Fitting a nanobody to an OB domain

Our target is a protein containing a transport-associated OB type 2 domain: MFLPGERRGDELRTLLGAGTARAGDSGDGPVDVLLRPDDVTLAADGDTNAAVEWSRYEGGTRLYAARLDDGPLLKVRTNHETHLAPGERVSARITAGHPLAAFPRESA

Our starting binder is a nanobody, numbered sequentially along the chain: QVQLVESGGGSVQAGGSLRLSCAASGKTSSIYVYGWFRQAPGKEREGVAALYADDGETYYADSVKGRFTVSLDNAKNTVYLQMNSLKPEDTALYYCAALVTDRDSSGKPVTEPYWGQGTQVTVSA

Folding the sequences together gives this model.
Amino acid sequence: MFLPGERRGDELRTLLGAGTARAGDSGDGPVDVLLRPDDVTLAADGDTNAAVEWSRYEGGTRLYAARLDDGPLLKVRTNHETHLAPGERVSARITAGHPLAAFPRESA
Amino acid sequence: QVQLVESGGGSVQAGGSLRLSCAASGKTSSIYVYGWFRQAPGKEREGVAALYADDGETYYADSVKGRFTVSLDNAKNTVYLQMNSLKPEDTALYYCAALVTDRDSSGKPVTEPYWGQGTQVTVSA
């Protein structure tokens, strides 16, 4: 999924918190961040920023659709042990342990 | 180091189909993500689809999911965007993009974006 963000050095600042950019010459500025469902975590506690719309079982994991208050519908993959109901308020945060793909929106 | 050339744009009636191609040349083995973007007149450029070169996983904007398919032919270094059930709202200049991983003189990983010049898609009602 594509999420708006701002690159500052090696940091990607988003509505889901900070991610790590791959090092490069693209410079600071607005970006489109490409997030995989495994790059985001949902929690039923903390400062909530989204609501669960639906979920489905997908062979050992569960895929959630969570609507950001100020952003797009997220797809988030979790383990079986996470149980979140439709309508439940959640915190969605970037938790990837690897650099994220980001496409500059302001190309020269 | 990488050049991207789009083709396959044109005019089509609503409900029709088009297939865009993006031929990559140069250091194509260093591409780790391909993307398709579009920009309609008076609007900001938006992401349409992406494909990771290593595992082939694909991602779509909600507005095109189920209608558009991105694919890669590694032998030809060509990424495609199959566009079905086209709507007038899909009218835009479509750009191919690639993120290239390289190393600087110190051996540190760096990432550079490359963009094509775009191909026009026009969908009439």

The target's site centers on hydrophobic strand residues, Phe2, Leu34 and Phe103, with charged loop residues Arg22, Asp25, Arg36 and Arg105 around them. Every structure and binding outcome here is a computer prediction; nothing has been measured.

We begin with serine in place of binder Asp55, glycine in place of Ala98 and isoleucine in place of Pro113. Asp55 forms a salt bridge with target Arg36, Ala98 grazes target Phe103, and Pro113 rests on target Ser26 and Pro104. Predicted affinity declines, so the start stands. Serine cannot supply the charge pair and isoleucine makes only glancing contacts; either loss could matter.

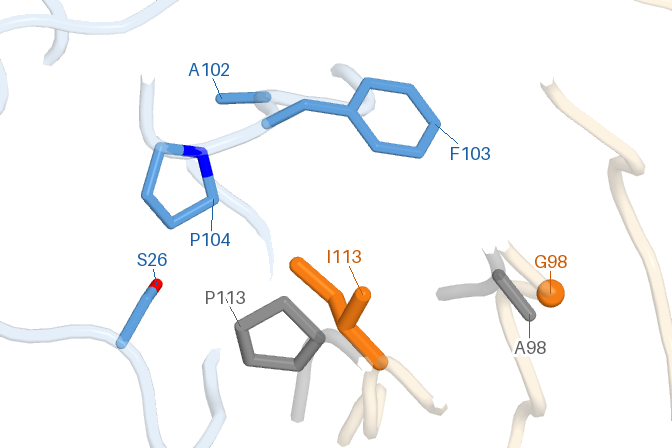
Isoleucine for Pro113 and glycine for Ala98 near target Ser26, Phe103 and Pro104, with old side chains gray, new ones orange and the target blue. Each close-up shows one of several predicted models, with close polar atoms joined by dashes; the text counts only contacts that most of the models share.

Next come phenylalanine in place of binder Tyr32, aspartate in place of Tyr34 and lysine in place of Leu99. On the target, Tyr32 hydrogen-bonds to Arg22 and touches Ala101, Tyr34 brushes Phe103, and Leu99 covers Ala101 and Phe103. The predicted binding outlook is strongly negative. No reliable docked arrangement emerges, perhaps because two charges now face a hydrophobic patch.

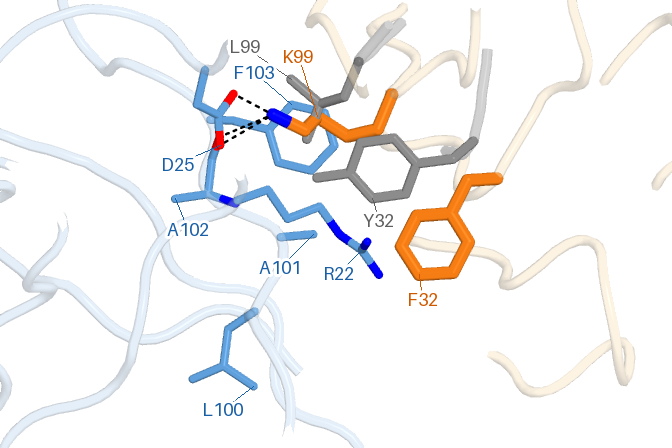
Lysine for Leu99 and phenylalanine for Tyr32 near target Arg22, Ala101 and Phe103.

Now take tyrosine in place of binder Ala50, and tryptophan in place of both Tyr59 and Val110. Ala50 touches target Leu34, Tyr59 spans target Leu34, Arg36 and Pro37, and Val110 meets target Gly24. If tested, this is expected to fall far behind the start. The binder's placement is uncertain, and three enlarged side chains may simply not fit.

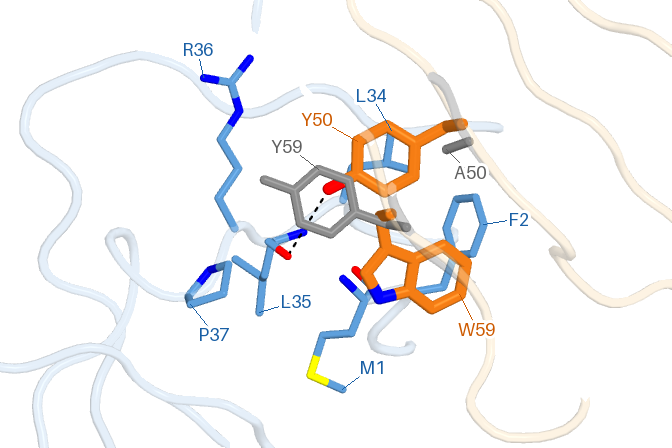
Tryptophan for Tyr59 and tyrosine for Ala50 near target Phe2, Leu34 and Arg36.

The next step puts phenylalanine in place of binder Tyr32, tryptophan in place of Glu57 and arginine in place of Glu112. Tyr32 bonds to target Arg22, Glu57 pairs with target Arg36, and Glu112 sits near the like-charged target Asp25. The predicted hold tightens, and we keep all three changes. Trp57 spreads over target Leu34, Arg36 and Pro37, while binder Tyr59 shifts toward target Met1 and Phe2. Arg112 turns repulsion into a salt bridge. These gains plausibly outweigh the lost polar bonds at binder positions 32 and 57.

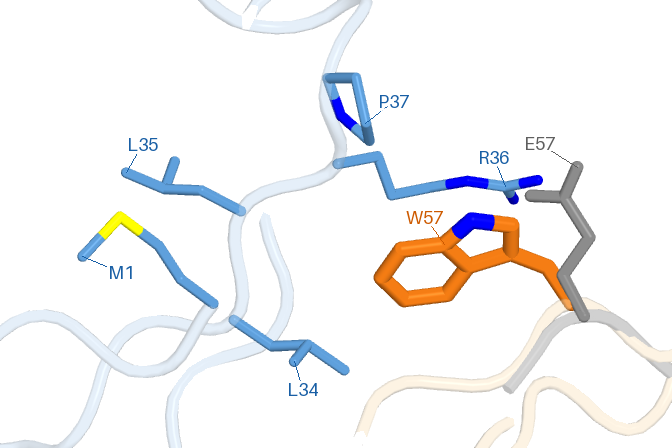
Tryptophan for Glu57 near target Leu34, Arg36 and Pro37.

From there we try serine in place of binder Asp55, the partner of target Arg36, and phenylalanine in place of Leu99, which lies on target Ala101 and Phe103. Computed affinity drops below the best design so far. The ring also reaches target Ala102, but that apparently cannot offset the missing salt bridge.

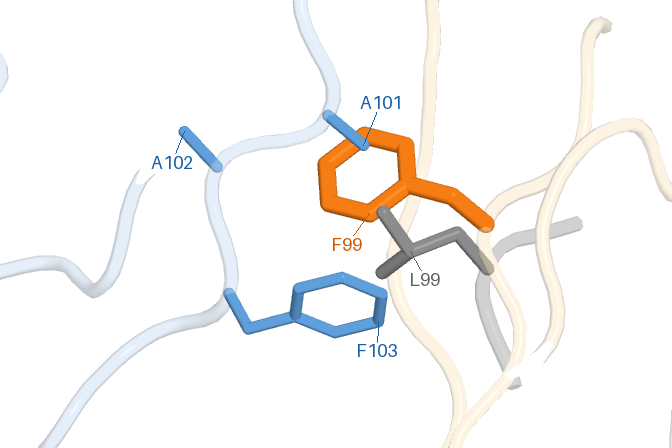
Phenylalanine for Leu99 near target Ala101, Ala102 and Phe103.

Consider aspartate in place of binder Thr101 and glutamate in place of Asp102, two CDR3 residues with no lasting target contact. The modelled outlook is positive, and both changes stay. Asp101 forms a salt bridge with target Arg22, and binder Thr111 gains a hydrogen bond to the same arginine. Glu102 still makes no steady contact, so the new charge pair is the likelier cause.

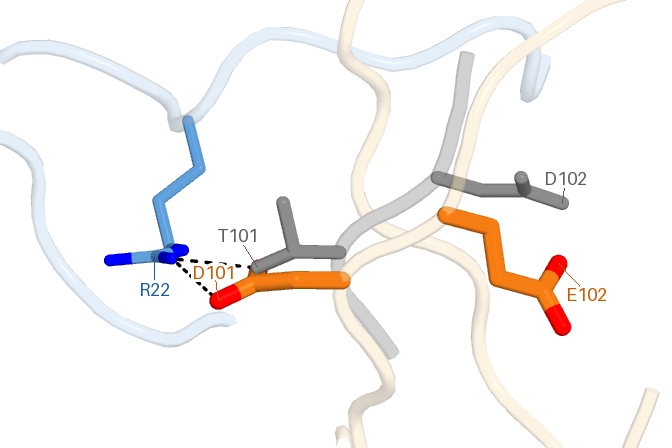
Aspartate for Thr101 and glutamate for Asp102, with target Arg22.

We then put asparagine in place of both binder Asp55 and Asp104, alanine in place of Val110 and histidine in place of Thr111. On the target, Asp55 pairs with Arg36, Asp104 grazes Asp25, Val110 touches Gly24, and Thr111 bonds to Arg22 and, backbone to backbone, to Ala23. This is predicted to test far behind the best design so far. Histidine keeps the Arg22 bond, but the backbone bond, salt bridge and valine packing all go, probably weakening two edges at once.

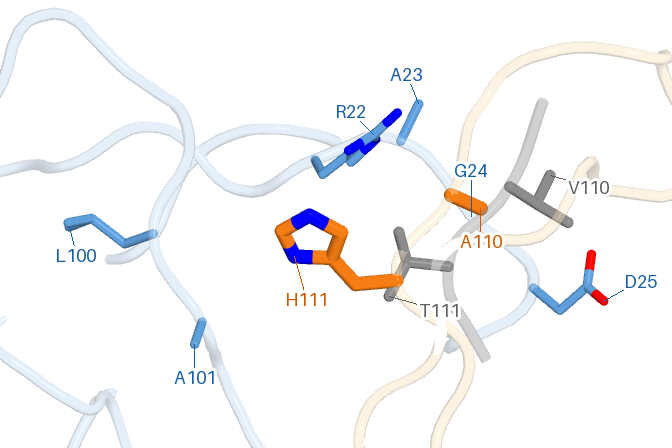
Histidine for Thr111 and alanine for Val110 near target Arg22, Ala23 and Gly24.

Next are alanine in place of binder Gly35, valine in place of Ala53, glycine in place of Asp54 and threonine in place of Tyr59. Gly35 skims target Phe103, positions 53 and 54 make no steady contact, and Tyr59 lies against target Met1, Phe2 and Leu34. The modelled grip tightens, and all four are carried forward. Ala35 sets its methyl group on target Phe103, and Thr59 hydrogen-bonds to the backbone of target Met1. Either could help, even as binder Arg45 loses a salt bridge to target Asp32.

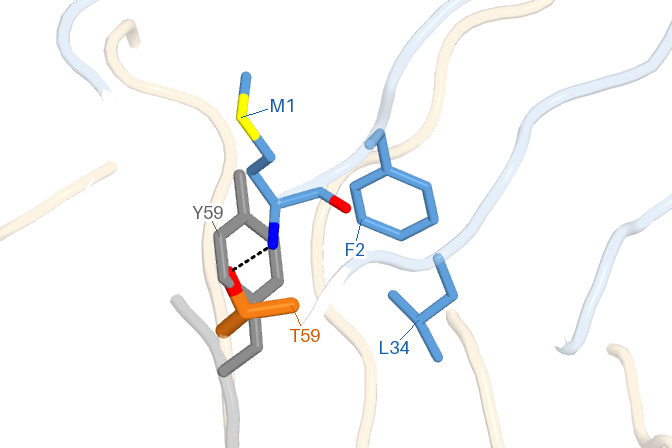
Threonine for Tyr59 near target Met1, Phe2 and Leu34.

Now we put tryptophan in place of both binder Tyr52 and Leu99, valine in place of Ala97 and tyrosine in place of Asp101. On the target, Tyr52 touches Leu34 and Arg36, Ala97 and Leu99 meet Phe103, and Asp101 pairs with Arg22. Predicted affinity falls steeply. The larger residues at 52, 97 and 99 keep their partners, but Asp101 and Thr111 no longer bond to that arginine, which may explain the fall.

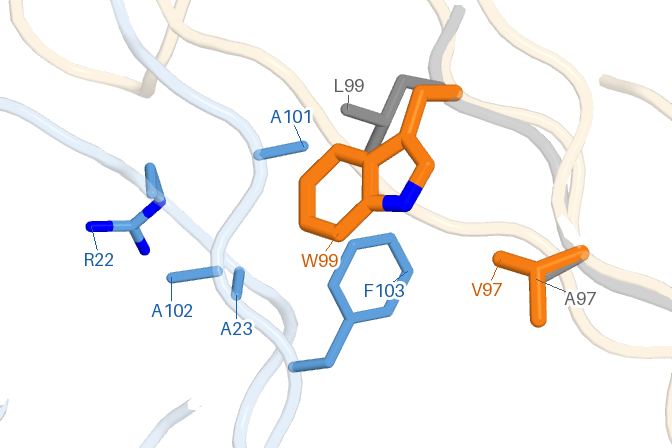
Tryptophan for Leu99 and valine for Ala97 near target Ala101 and Phe103, with the old binder laid onto the new pose.

Another step puts glycine in place of both binder Phe32 and Ala50, valine in place of Ala98 and lysine in place of Arg112. On the target, Phe32 leans on Arg22, Ala50 touches Phe2 and Leu34, Ala98 grazes Phe103, and Arg112 pairs with Asp25. The computed outlook is negative. The glycines give up packing, and the lysine scarcely meets the aspartate, suggesting that positive charge alone is not enough.

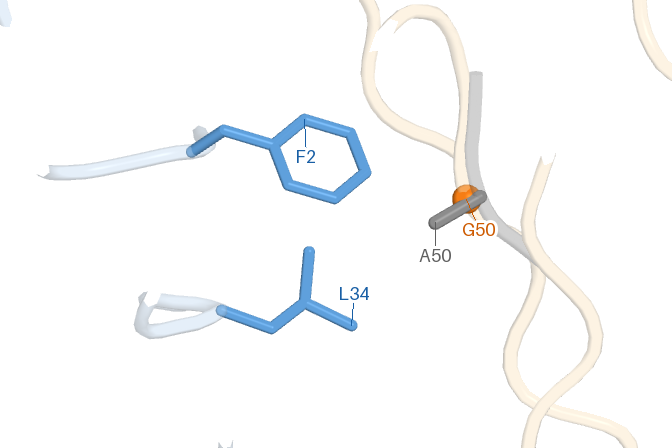
Glycine for Ala50 near target Phe2 and Leu34.

Take lysine in place of binder Phe32, which rests on target Arg22, and tyrosine in place of Thr59, which bonds to target Met1. We would expect this to test behind the best design so far. Tyrosine regains its packing but lacks the backbone bond, and lysine finds no partner, perhaps repelled by the arginine. Binder Arg45 recovers its salt bridge, apparently without making up the difference.

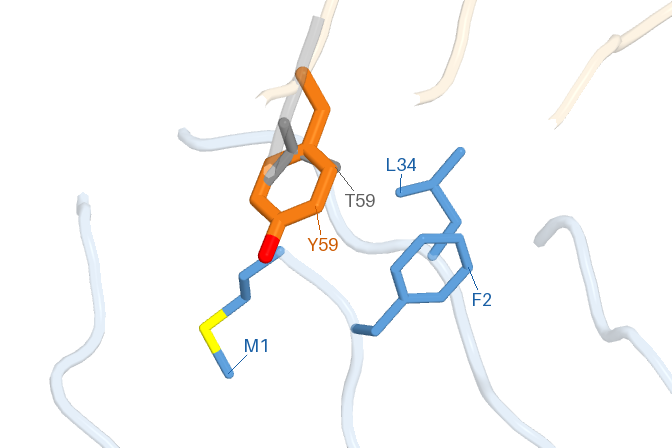
Tyrosine for Thr59 near target Met1, Phe2 and Leu34.

Next we have leucine in place of binder Phe32, threonine in place of Asp55, methionine in place of Val110 and serine in place of Thr111. On the target, Phe32 and Thr111 engage Arg22, Asp55 pairs with Arg36, and Val110 touches Gly24. The predicted hold loosens sharply. Leucine and methionine still pack, but the bonds from positions 55 and 111 to the two arginines vanish, the likelier cost.

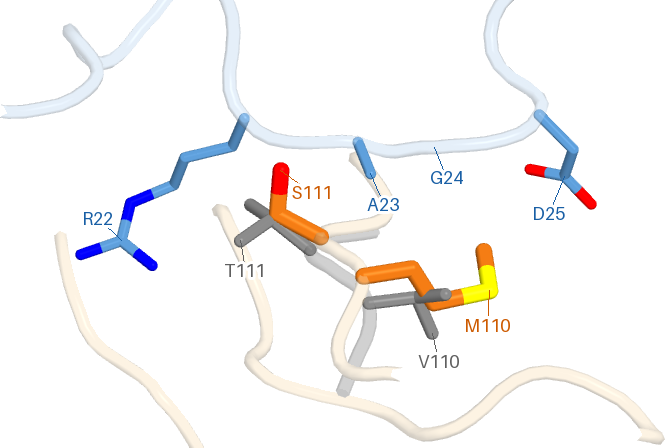
Serine for Thr111 and methionine for Val110 near target Arg22, Gly24 and Asp25.

Now come alanine in place of binder Val33, which touches target Leu34 and Phe103, and tryptophan in place of Asp101, the partner of target Arg22. Modelled affinity shows a large decline. Neither newcomer holds a contact, so central packing and a salt bridge disappear together, and we cannot divide the blame.

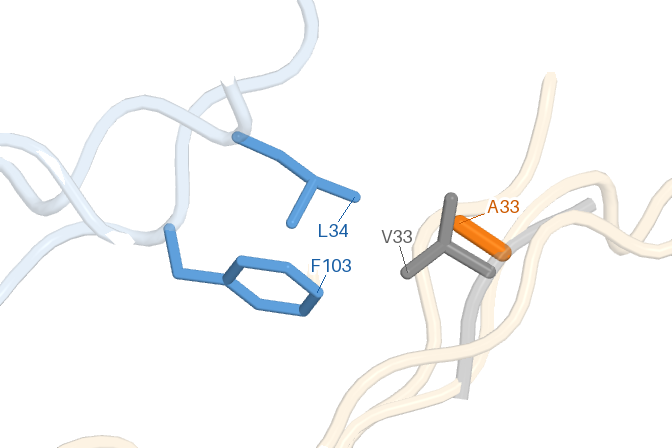
Alanine for Val33 near target Leu34 and Phe103.

We turn to glutamine in place of binder Trp57, which covers target Leu34, Arg36 and Pro37, and methionine in place of Pro113, which sits on target Pro104. The predicted outlook is strongly negative. Glutamine hydrogen-bonds to the arginine, probably a poor trade for a broad ring. Methionine reaches target Phe103, but binder Val33 and Ala97 lose their contact with it.

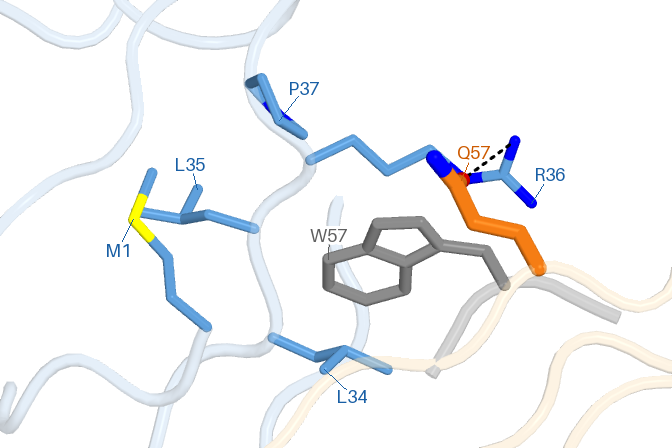
Glutamine for Trp57 near target Leu34, Arg36 and Pro37.

Then comes aspartate in place of binder Ala98, with tyrosine in place of both Asp101 and Pro113. On the target, these grazed or held Phe103, Arg22 and Pro104, respectively. This is expected to trail the best design so far. Tyr113 adds contact with target Ser26, but Tyr101 offers the arginine only a neutral hydrogen bond, and Asp98 brings charge near a hydrophobic ring; either may hurt.

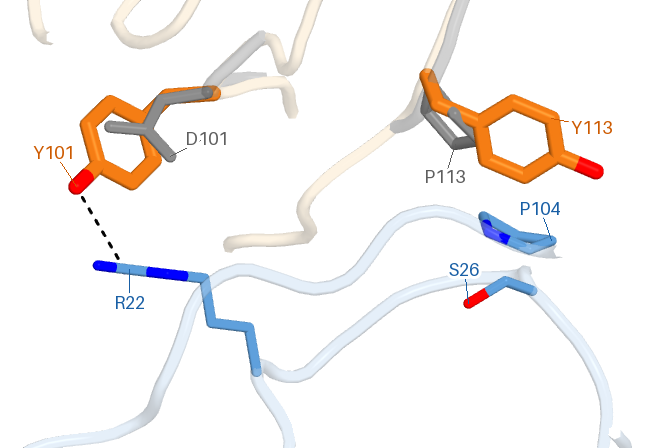
Tyrosine for both Pro113 and Asp101 near target Arg22, Ser26 and Pro104.

Now try phenylalanine in place of binder Asp55, paired with target Arg36, and leucine in place of Thr59, bonded to target Met1. The computed hold loosens. Leucine lies against target Met1, Phe2 and Leu34, while phenylalanine finds no partner. The extra packing seemingly cannot replace two polar bonds.

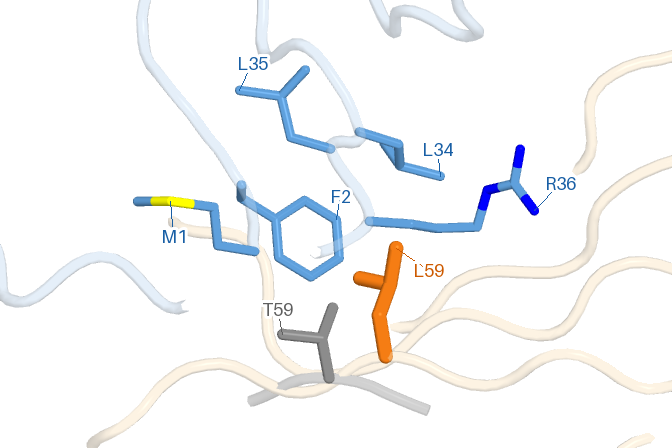
Leucine for Thr59 near target Met1, Phe2 and Leu34.

The overall best combines the three sets of changes we kept and is predicted to bind far better than the start: QVQLVESGGGSVQAGGSLRLSCAASGKTSSIFVYAWFRQAPGKEREGVAALYVGDGWTTYADSVKGRFTVSLDNAKNTVYLQMNSLKPEDTALYYCAALVDERDSSGKPVTRPYWGQGTQVTVSA

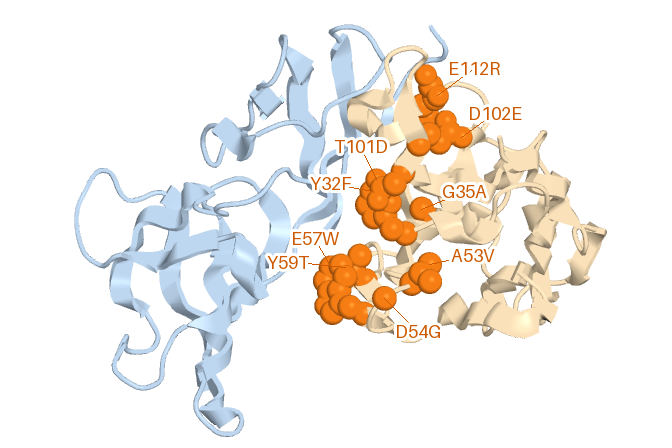
The whole final complex, target pale blue and binder pale orange, with side chains that differ from the start as orange spheres.

So what does this target want? Changes always came in groups, so each preference is an inference. The predictions favor a hydrophobic center: binder Val33, Ala35, Phe37, Ala97, Leu99 and Trp115 around target Phe103, a small Ala50 against target Phe2 and Leu34, and a broad Trp57 over target Leu34, Arg36 and Pro37.

Around it they favor matched charges: binder Asp55 for target Arg36, Asp101 for Arg22, Arg112 for Asp25, and the unvaried Glu44 for Arg105. Threonines suit binder positions 59 and 111, bonding to the target's Met1 backbone and Arg22. They disfavor charges beside the hydrophobic center, several bulky additions at once, and giving up either aspartate for extra packing.